Engineer: The target is a thioesterase from Hyphomicrobiaceae, possibly just one domain of it. The site is mostly helical and largely hydrophobic.

Its sequence is: MKLWFRLIFYILTLCWRPRLSPPDDASELAFRVWPTDLDTSLHMNNGRYLTIMDLGRLDLMVRSGLWRAVLRHRWTPIANAVHIRFRRELGPFQKFTLQSALHSWSAAIVVMEQRFIFASGTRRGEIAASALFLGGLYDRQGKSFVPIERLMSELGIKAESPEPSAEVKAFLEANEELRKADCVRTGAARPLSPPAGRGPG

The starting 75-residue minibinder is: DDDDDNYRVKVTLVKEGDTLYVNVILFDKDGKYFSHNFEFEVDNLDELVKELKKVPGYKVTEYEKDGKRRVVVTN

Predicted starting complex, target first:
């Protein structure tokens, strides 16, 4: 089944597939590379990684039930930053799994991990690409980011956030430094994204 | 588990050049909806439509608007 067939099929079946309870559950979507997905170097086009990742995050948001709260409160999902690292190329006909999981949360942000994992062949179980995603929910009516406590309540998560891993801490720090640099250059005091992981003020 | 039988999906596909624009709408039981968009490169919309007609529980309809073919997939 070609990639775009499988993407649409997953969209059509979002509410039929089992509920997910993050952070313990991850979204796992199976795919296969097709010749039409390859660039001139016979490897999957880098832009397709971002499209597949977007579906993985949608899958988790819908199957966790969060989408109902987003709809009820008129919230808007916001993608603030993505860091993707390509480790091994996905070649013709290669089966892979996209795993998307909630990693940690603080203030008004969530961090998700997304991994492209070989699902067949001698590299089965190896990571082809890995990514960190930083985002949140924007309350259009209140003109502010949704506080993490409300987001976690809608997900049914009562536990405290796990300690961010070293690589997540570096990602958050880099994004905060970029935000500060942008504010200095523009003279703007208001951040373009929710403040990174210092806890609510 | 008490399934929500009012769950509905509407996917609208419009091809412009080599790009397929995909609008996804999820409806709750009260008719409120969540909308999400994707863009894909696709070489053959007819092949896609043929495969979509095989998906159980969904209807595929087609119409033309503003000179553009539109494919709508609903349950």
């Amino acid at each position: 089944m070609k990639l775009w067939f499988r993407l649409i099929f997953y969209i059509l079946t979002l509410c039929w597939r089992p509920r997910l309870s993050p952070p313990d559950d991850a979204s796992e979507l199976a795919f296969r590379v097709w010749p039409t997905d390859l660039d001139t170097s016979l490897h999957m086009n880098n832009g397709r990684y971002l499209t597949i990742m977007d579906l993985g995050r949608l899958d988790l948001m819908v199957r966790s039930g969060l989408w109902r709260a987003v709809l009820r409160h008129r919230w808007t999902p916001i993608a603030n930053a993505v860091h993707i690292r390509f480790r091994r190329e996905l070649g013709p006909f290669q089966k892979f799994t996209l795993q998307s999981a909630l990693h940690s949360w603080s203030a008004a942000i969530v961090v998700m991990e997304q991994r492209f994992i070989f699902a067949s062949g001698t590299r089965r179980g190896e990571i082809a690409a890995s990514a960190l995603f930083l985002g949140g929910l924007y309350d259009r009516q209140g003109k502010s980011f949704v506080p993490i406590e409300r987001l976690m309540s809608e997900l049914g998560i009562k536990a405290e956030s796990p300690e961010p891993s070293a690589e997540v801490k570096a990602f958050l720090e880099a994004n905060e430094e970029l935000r500060k640099a942008d504010c200095v250059r523009t003279g703007a005091a208001r951040p373009l994204s929710p403040p990174a992981g210092r806890g609510p003020g | 588990d008490d399934d929500d039988d009012n769950y509905r999906v509407k996917v609208t596909l419009v091809k412009e050049g080599d790009t397929l624009y995909v609008n996804v709408i999820l409806f709750d039981k009260d008719g409120k909806y969540f909308s999400h968009n994707f863009e894909f490169e696709v070489d053959n919309l007819d092949e896609l439509v043929k495969e979509l007609k095989k998906v159980p529980g969904y209807k595929v309809t087609e119409y033309e608007k503003d000179g553009k073919r539109r494919v709508v997939v609903t349950n």

Analyst: The structures and the effects of mutations are all computed, not measured. Each binder mutant is compared with the incumbent, the best design so far.

Engineer: Is predicted binding diminished in the Y33F mutant?

Analyst: No, it is essentially undiminished, and the starting design remains the incumbent. Either ring, on the binder's third strand, only grazes target L71, so the hydroxyl seems dispensable.

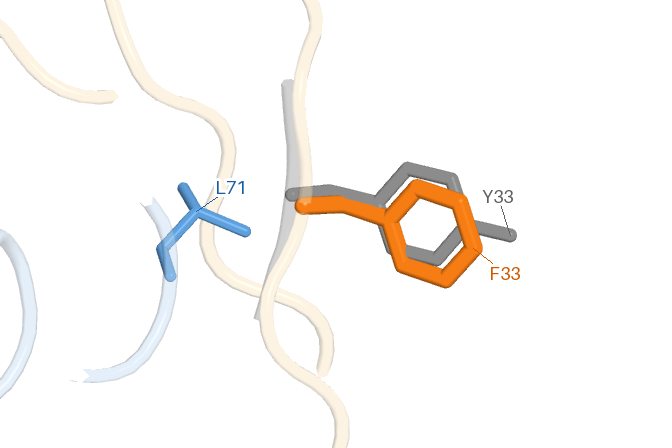
Y33F beside target L71, with the old side chain gray, the new one orange and the target blue. Dashes in these pictures mark polar contacts in a single prediction; the text follows the consensus of the predictions, so the two can differ.

Engineer: Characterise the effect of L26Q+K32R+F34Y.

Analyst: Very unfavourable: predicted binding suffers, and no reliable pose emerges. Binder L26 normally rests against target V62 and W67, and binder F34 against target L58, M61 and V70. Adding polar groups to this greasy patch may be costly, though K32R could contribute.

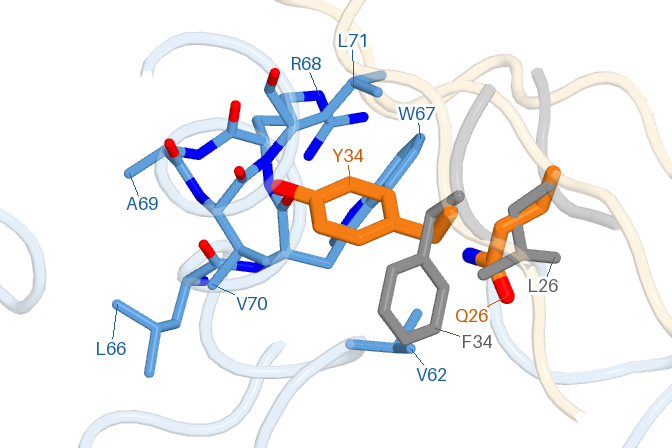
L26Q and F34Y overlaid on the incumbent's pose, near target V62, W67 and V70.

Engineer: Would you expect Y33L to loosen the binder's hold?

Analyst: Yes, greatly, and the model cannot place the binder with confidence. The faint contact with target L71 hardly explains that. Since phenylalanine is tolerated, an aromatic ring here may support the binder's own structure.

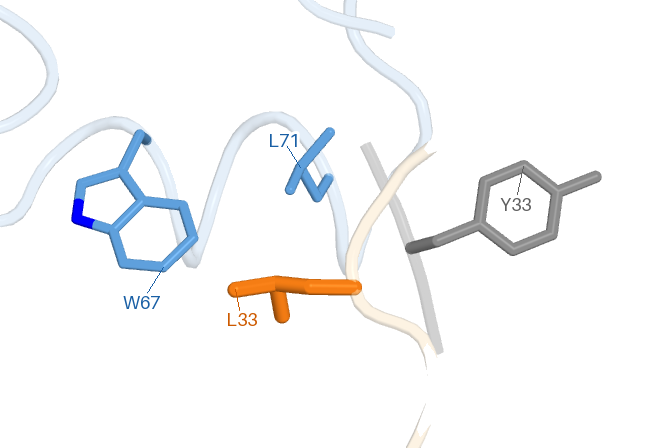
Y33L with target W67 and L71.

Engineer: Explain how D28R+V42I+D43A changes binding.

Analyst: It severely erodes predicted binding, leaving the pose uncertain. D43A removes a salt bridge to target K2, D28R reverses a charge beside target W67 and L71, and V42I adds bulk at target W4. Any could be responsible.

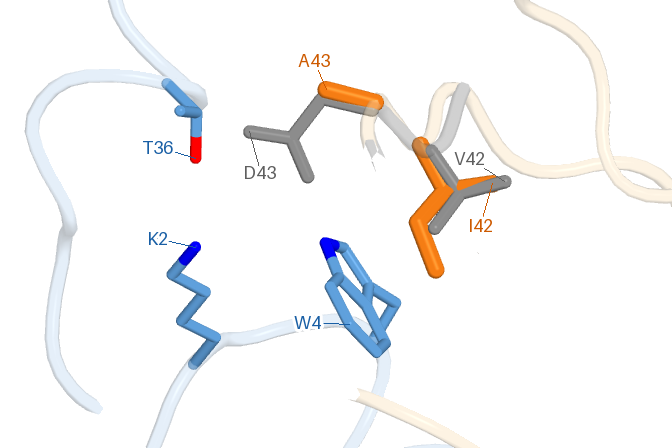
V42I and D43A overlaid on the incumbent's pose, near target K2 and W4.

Engineer: Is predicted binding diminished with L20Q+F38Y+E51R?

Analyst: Yes, drastically, with no dependable pose. Binder F38 sits among target I11, D54, L55 and L58, where an added hydroxyl may fit poorly. But E51R also reverses a charge beside target F5, and L20Q, with no stable contact to lose, might disturb the fold.

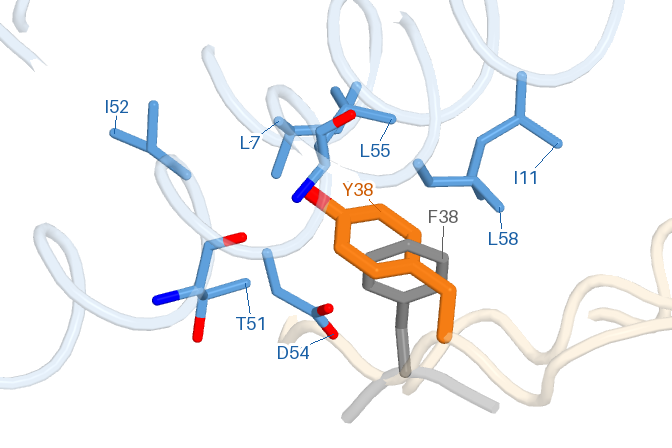
F38Y overlaid on the incumbent's pose, among target I11, D54, L55 and L58.

Engineer: Characterise the effect of Y7I+F40K+E51I.

Analyst: Strongly unfavourable in the prediction, and the placement is unresolved. In the incumbent, binder Y7 meets target C15, and binder F40 meets target L7 and T51. A charged lysine against that leucine is a plausible culprit, though it is not tested alone.

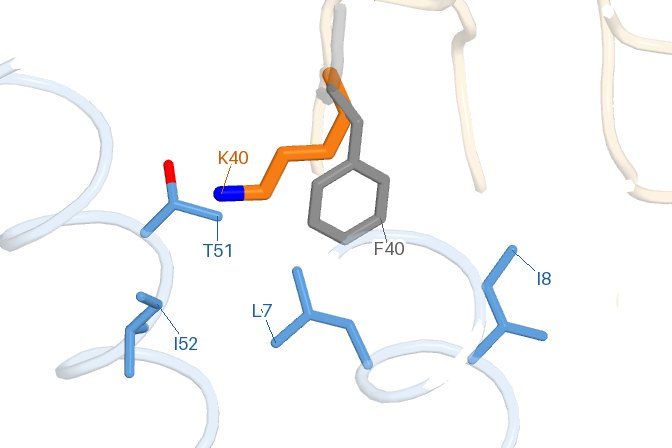
F40K overlaid on the incumbent's pose, near target L7, I8 and T51.

Engineer: Would you expect F38Y+E41R+L52M to loosen the hold?

Analyst: Yes, considerably. The tyrosine hydrogen-bonds to target D54 but gives up phenylalanine's packing on target L55 and L58. E41R breaks a salt bridge, leaving like charges near target R48, and L52M weakens contact with target I8. The new bond apparently cannot repay these losses.

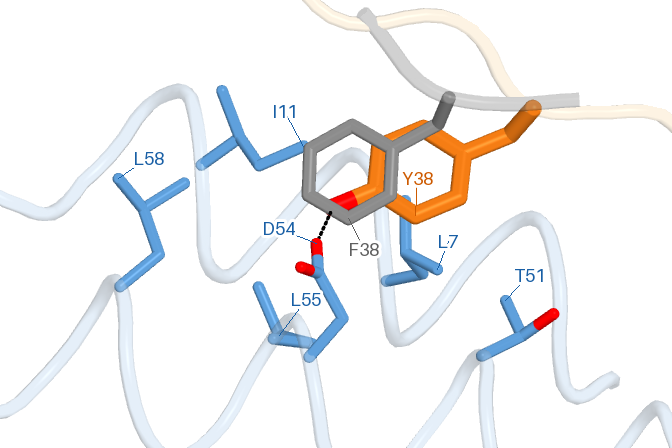
F38Y with target L7, I11, D54, L55 and L58.

Engineer: Explain how N6L changes binding.

Analyst: It boosts predicted binding, and this mutant becomes the incumbent. The loop asparagine has no lasting contact, whereas leucine nestles against target L14, C15 and W67, probably burying exposed hydrophobic surface. Other contacts rearrange: binder Y7 leaves target C15, and the backbone of binder E41 gains a hydrogen bond to target W4.

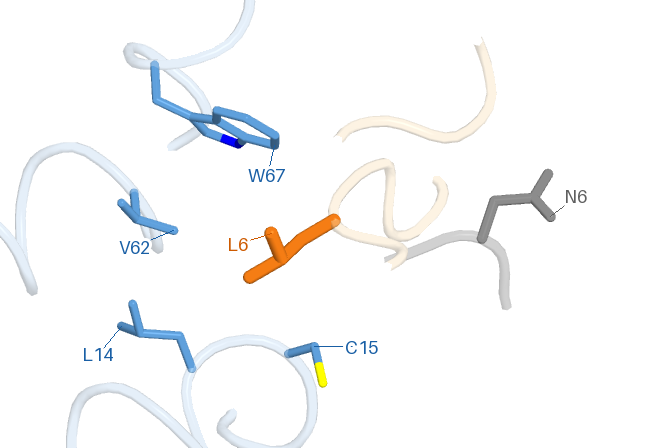
N6L near target L14, C15 and W67, with the old binder overlaid on the new pose.

Engineer: Is predicted binding diminished with Y7F+V22I+V55H?

Analyst: Yes. Binder F7 reaches target L14, C15, V62 and W67, but binder L6 loses two of those, L14 and W67, suggesting competition for one patch. V22I adds contact with target I8, while V55H keeps target F9 but surrenders F5 and L12.

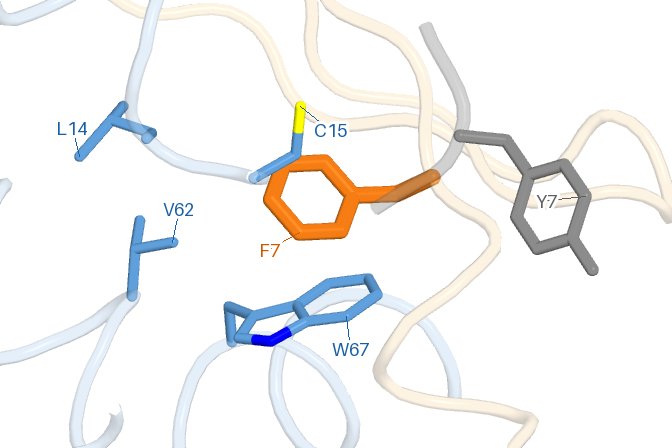
Y7F with target L14, C15, V62 and W67.

Engineer: Characterise the effect of L6K+Y33S+E39T.

Analyst: Unfavourable: predicted binding suffers. Lysine abandons the leucine's hydrophobic patch, and binder Y7 moves back in. E39T brings a backbone hydrogen bond to target T51, but the one to target W4 disappears. Y33S also removes a ring, so the lysine may not be the only cause.

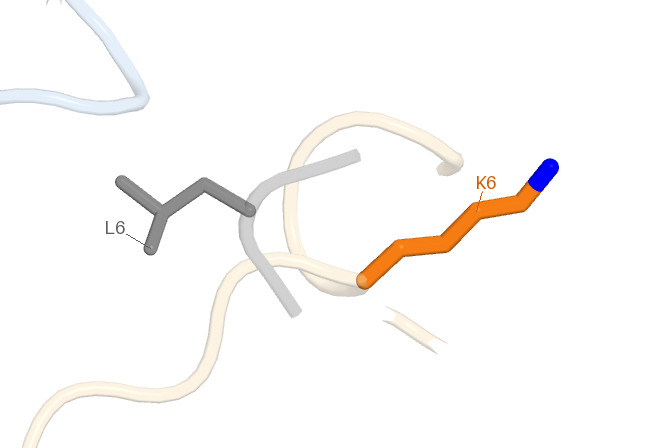
L6K, with the old binder overlaid on the new pose and no target residue close enough to draw.

Engineer: Would you expect F27L+F38M+E47Y to loosen the hold?

Analyst: Yes, substantially. Binder F38 spans target L7, I11, D54, L55 and L58, while methionine retains only L55, suggesting that a flexible chain fills this pocket poorly. E47Y also drops contact with target M1, and binder position 27 merely brushes target W67 either way.

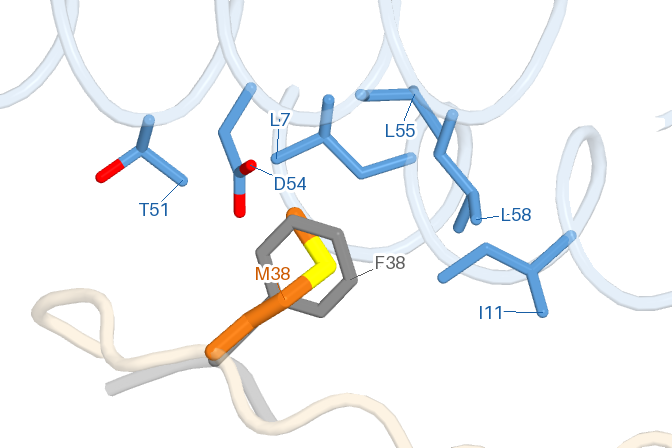
F38M with target L7, I11, D54, L55 and L58.

Engineer: Explain how F40V+E51Q+V73I changes binding.

Analyst: It improves predicted binding, and all three mutations join N6L in the incumbent. Binder V40 keeps target W4 but sheds L7, I8 and T51. Binder Q51 still touches target F5, and binder I73 still touches target L12. The contacts do not explain the gain, and no single mutation can be credited.

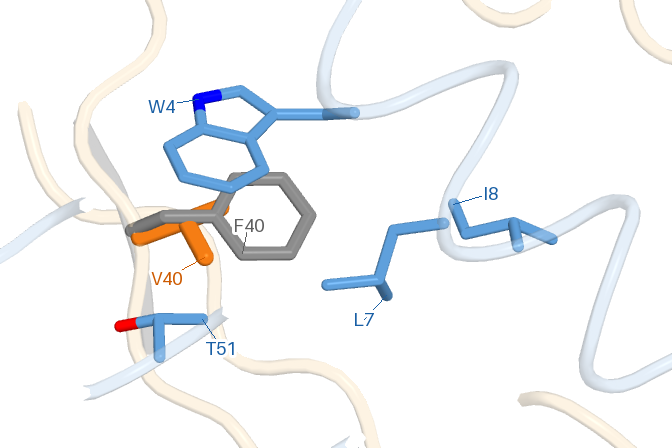
F40V with target W4, L7, I8 and T51.

Engineer: Is predicted binding diminished with D2W+K32V+L48D?

Analyst: Yes, sharply, and the pose shifts. The new tryptophan reaches target C15 and the aspartate pairs with target K2, but binder V9 and V11 lose target L12, and binder L6 loses target W67. Placing a charge against target W4 and F5 may unsettle the interface.

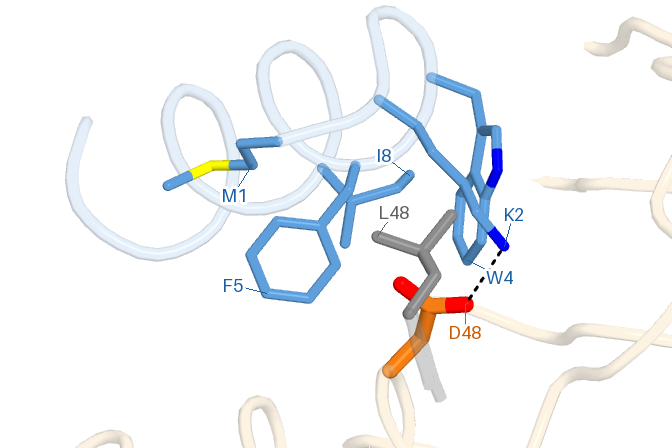
L48D with target K2, W4 and F5.

Engineer: Characterise the effect of V11F+D43E+L48P.

Analyst: Highly unfavourable by prediction, with no trustworthy pose. Proline may disrupt the binder's helix where L48 meets target F5, and phenylalanine may crowd the spot where binder V11 meets target L12. Binder D43 has no persistent contact in this incumbent.

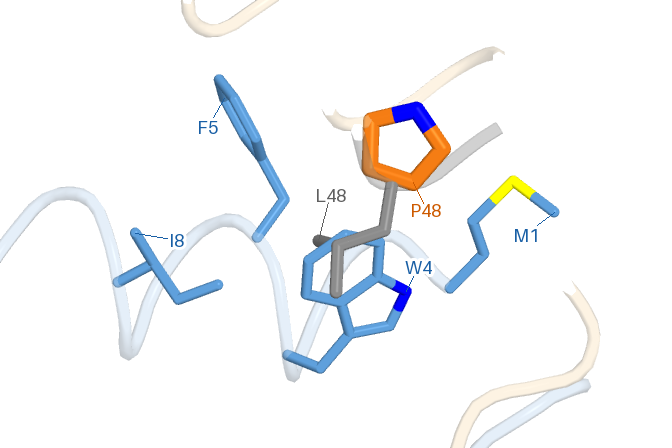
L48P with target W4, F5 and I8.

Engineer: Would you expect Q51A to loosen the hold?

Analyst: Yes, it is predicted to loosen. Alanine still touches target F5, but binder V55 loses that ring, even as binder L48 gains target I8. The longer glutamine may help seat the binder's helix and following loop around target F5.

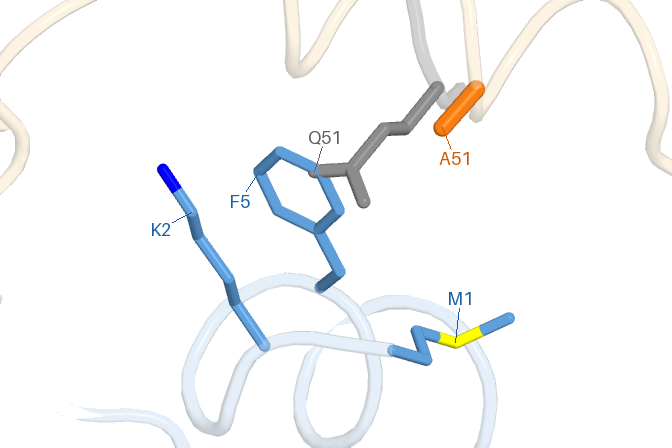
Q51A with target M1, K2 and F5.

Engineer: Explain how D5P changes binding.

Analyst: It erodes predicted binding. Both residues only skim target W67 and R68, so the contacts say little. Proline may constrain the loop carrying binder L6, or the aspartate's charge may be useful near target R68.

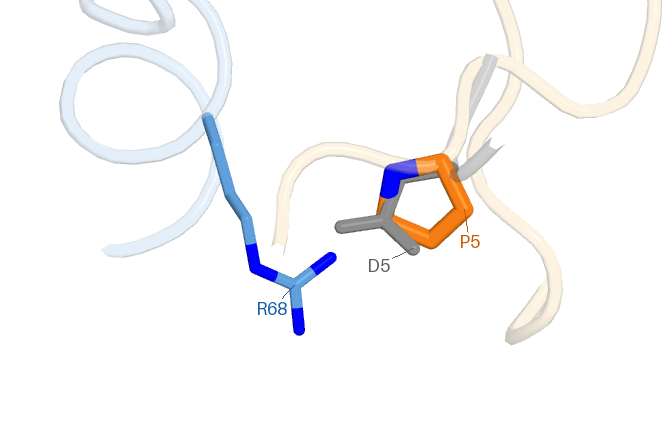
D5P beside target R68.

Engineer: Is predicted binding diminished with V9T+F38L+Y58Q?

Analyst: Yes, heavily. Binder L38 keeps only target D54, losing the pocket's hydrophobic walls. Y58Q forfeits both a hydrogen bond to the backbone of target L12 and packing on target W16. V9T stays on target L12, though with a more polar side chain. The two lost rings are the likeliest causes.

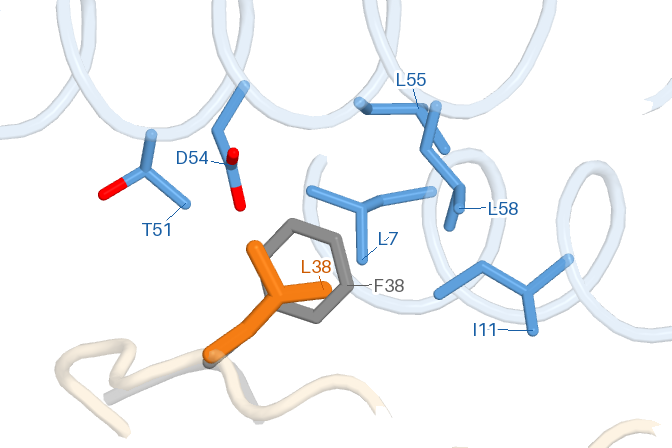
F38L with target L7, I11, D54, L55 and L58.

Engineer: Which design comes out best overall?

Analyst: The one carrying N6L+F40V+E51Q+V73I. Its modelled interface is confident, and its predicted binding is far better than the starting design's.

Its sequence is: DDDDDLYRVKVTLVKEGDTLYVNVILFDKDGKYFSHNFEVEVDNLDELVKQLKKVPGYKVTEYEKDGKRRVVITN

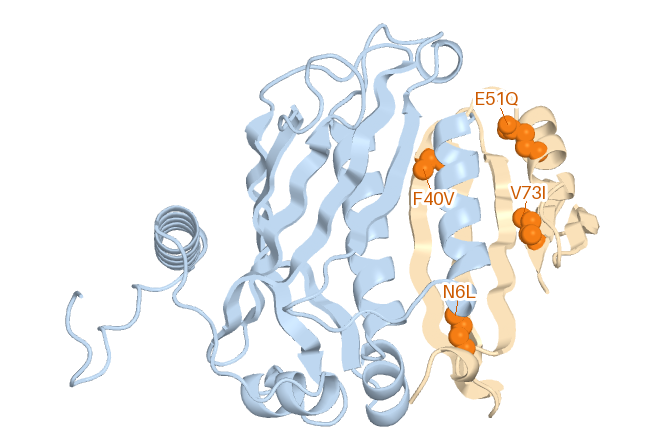
The final complex, with the target pale blue, the binder pale orange and the changed side chains as orange spheres.

Engineer: What does this target want from a binder?

Analyst: The predictions favour broad hydrophobic coverage. That means leucine at binder position 6 against target L14, C15 and W67, and phenylalanine at 38 among target L7, I11, L55 and L58. Every mutant replacing F38 fares much worse, although each carries other mutations. Binder F34 covers target M61, V70, L71 and P77.

Aliphatic side chains at binder positions 9, 11 and 73 surround target L12, and those at 48, 52 and 55 meet target F5. Binder H36 and Y58 supply hydrogen bonds to target D54 and the target L12 backbone. The predictions also favour a ring at binder position 33 and glutamine over alanine at 51, while valine suffices at 40.

They argue against charges on the hydrophobic patches, proline at binder position 5 and probably 48, and trading established packing for a new polar contact.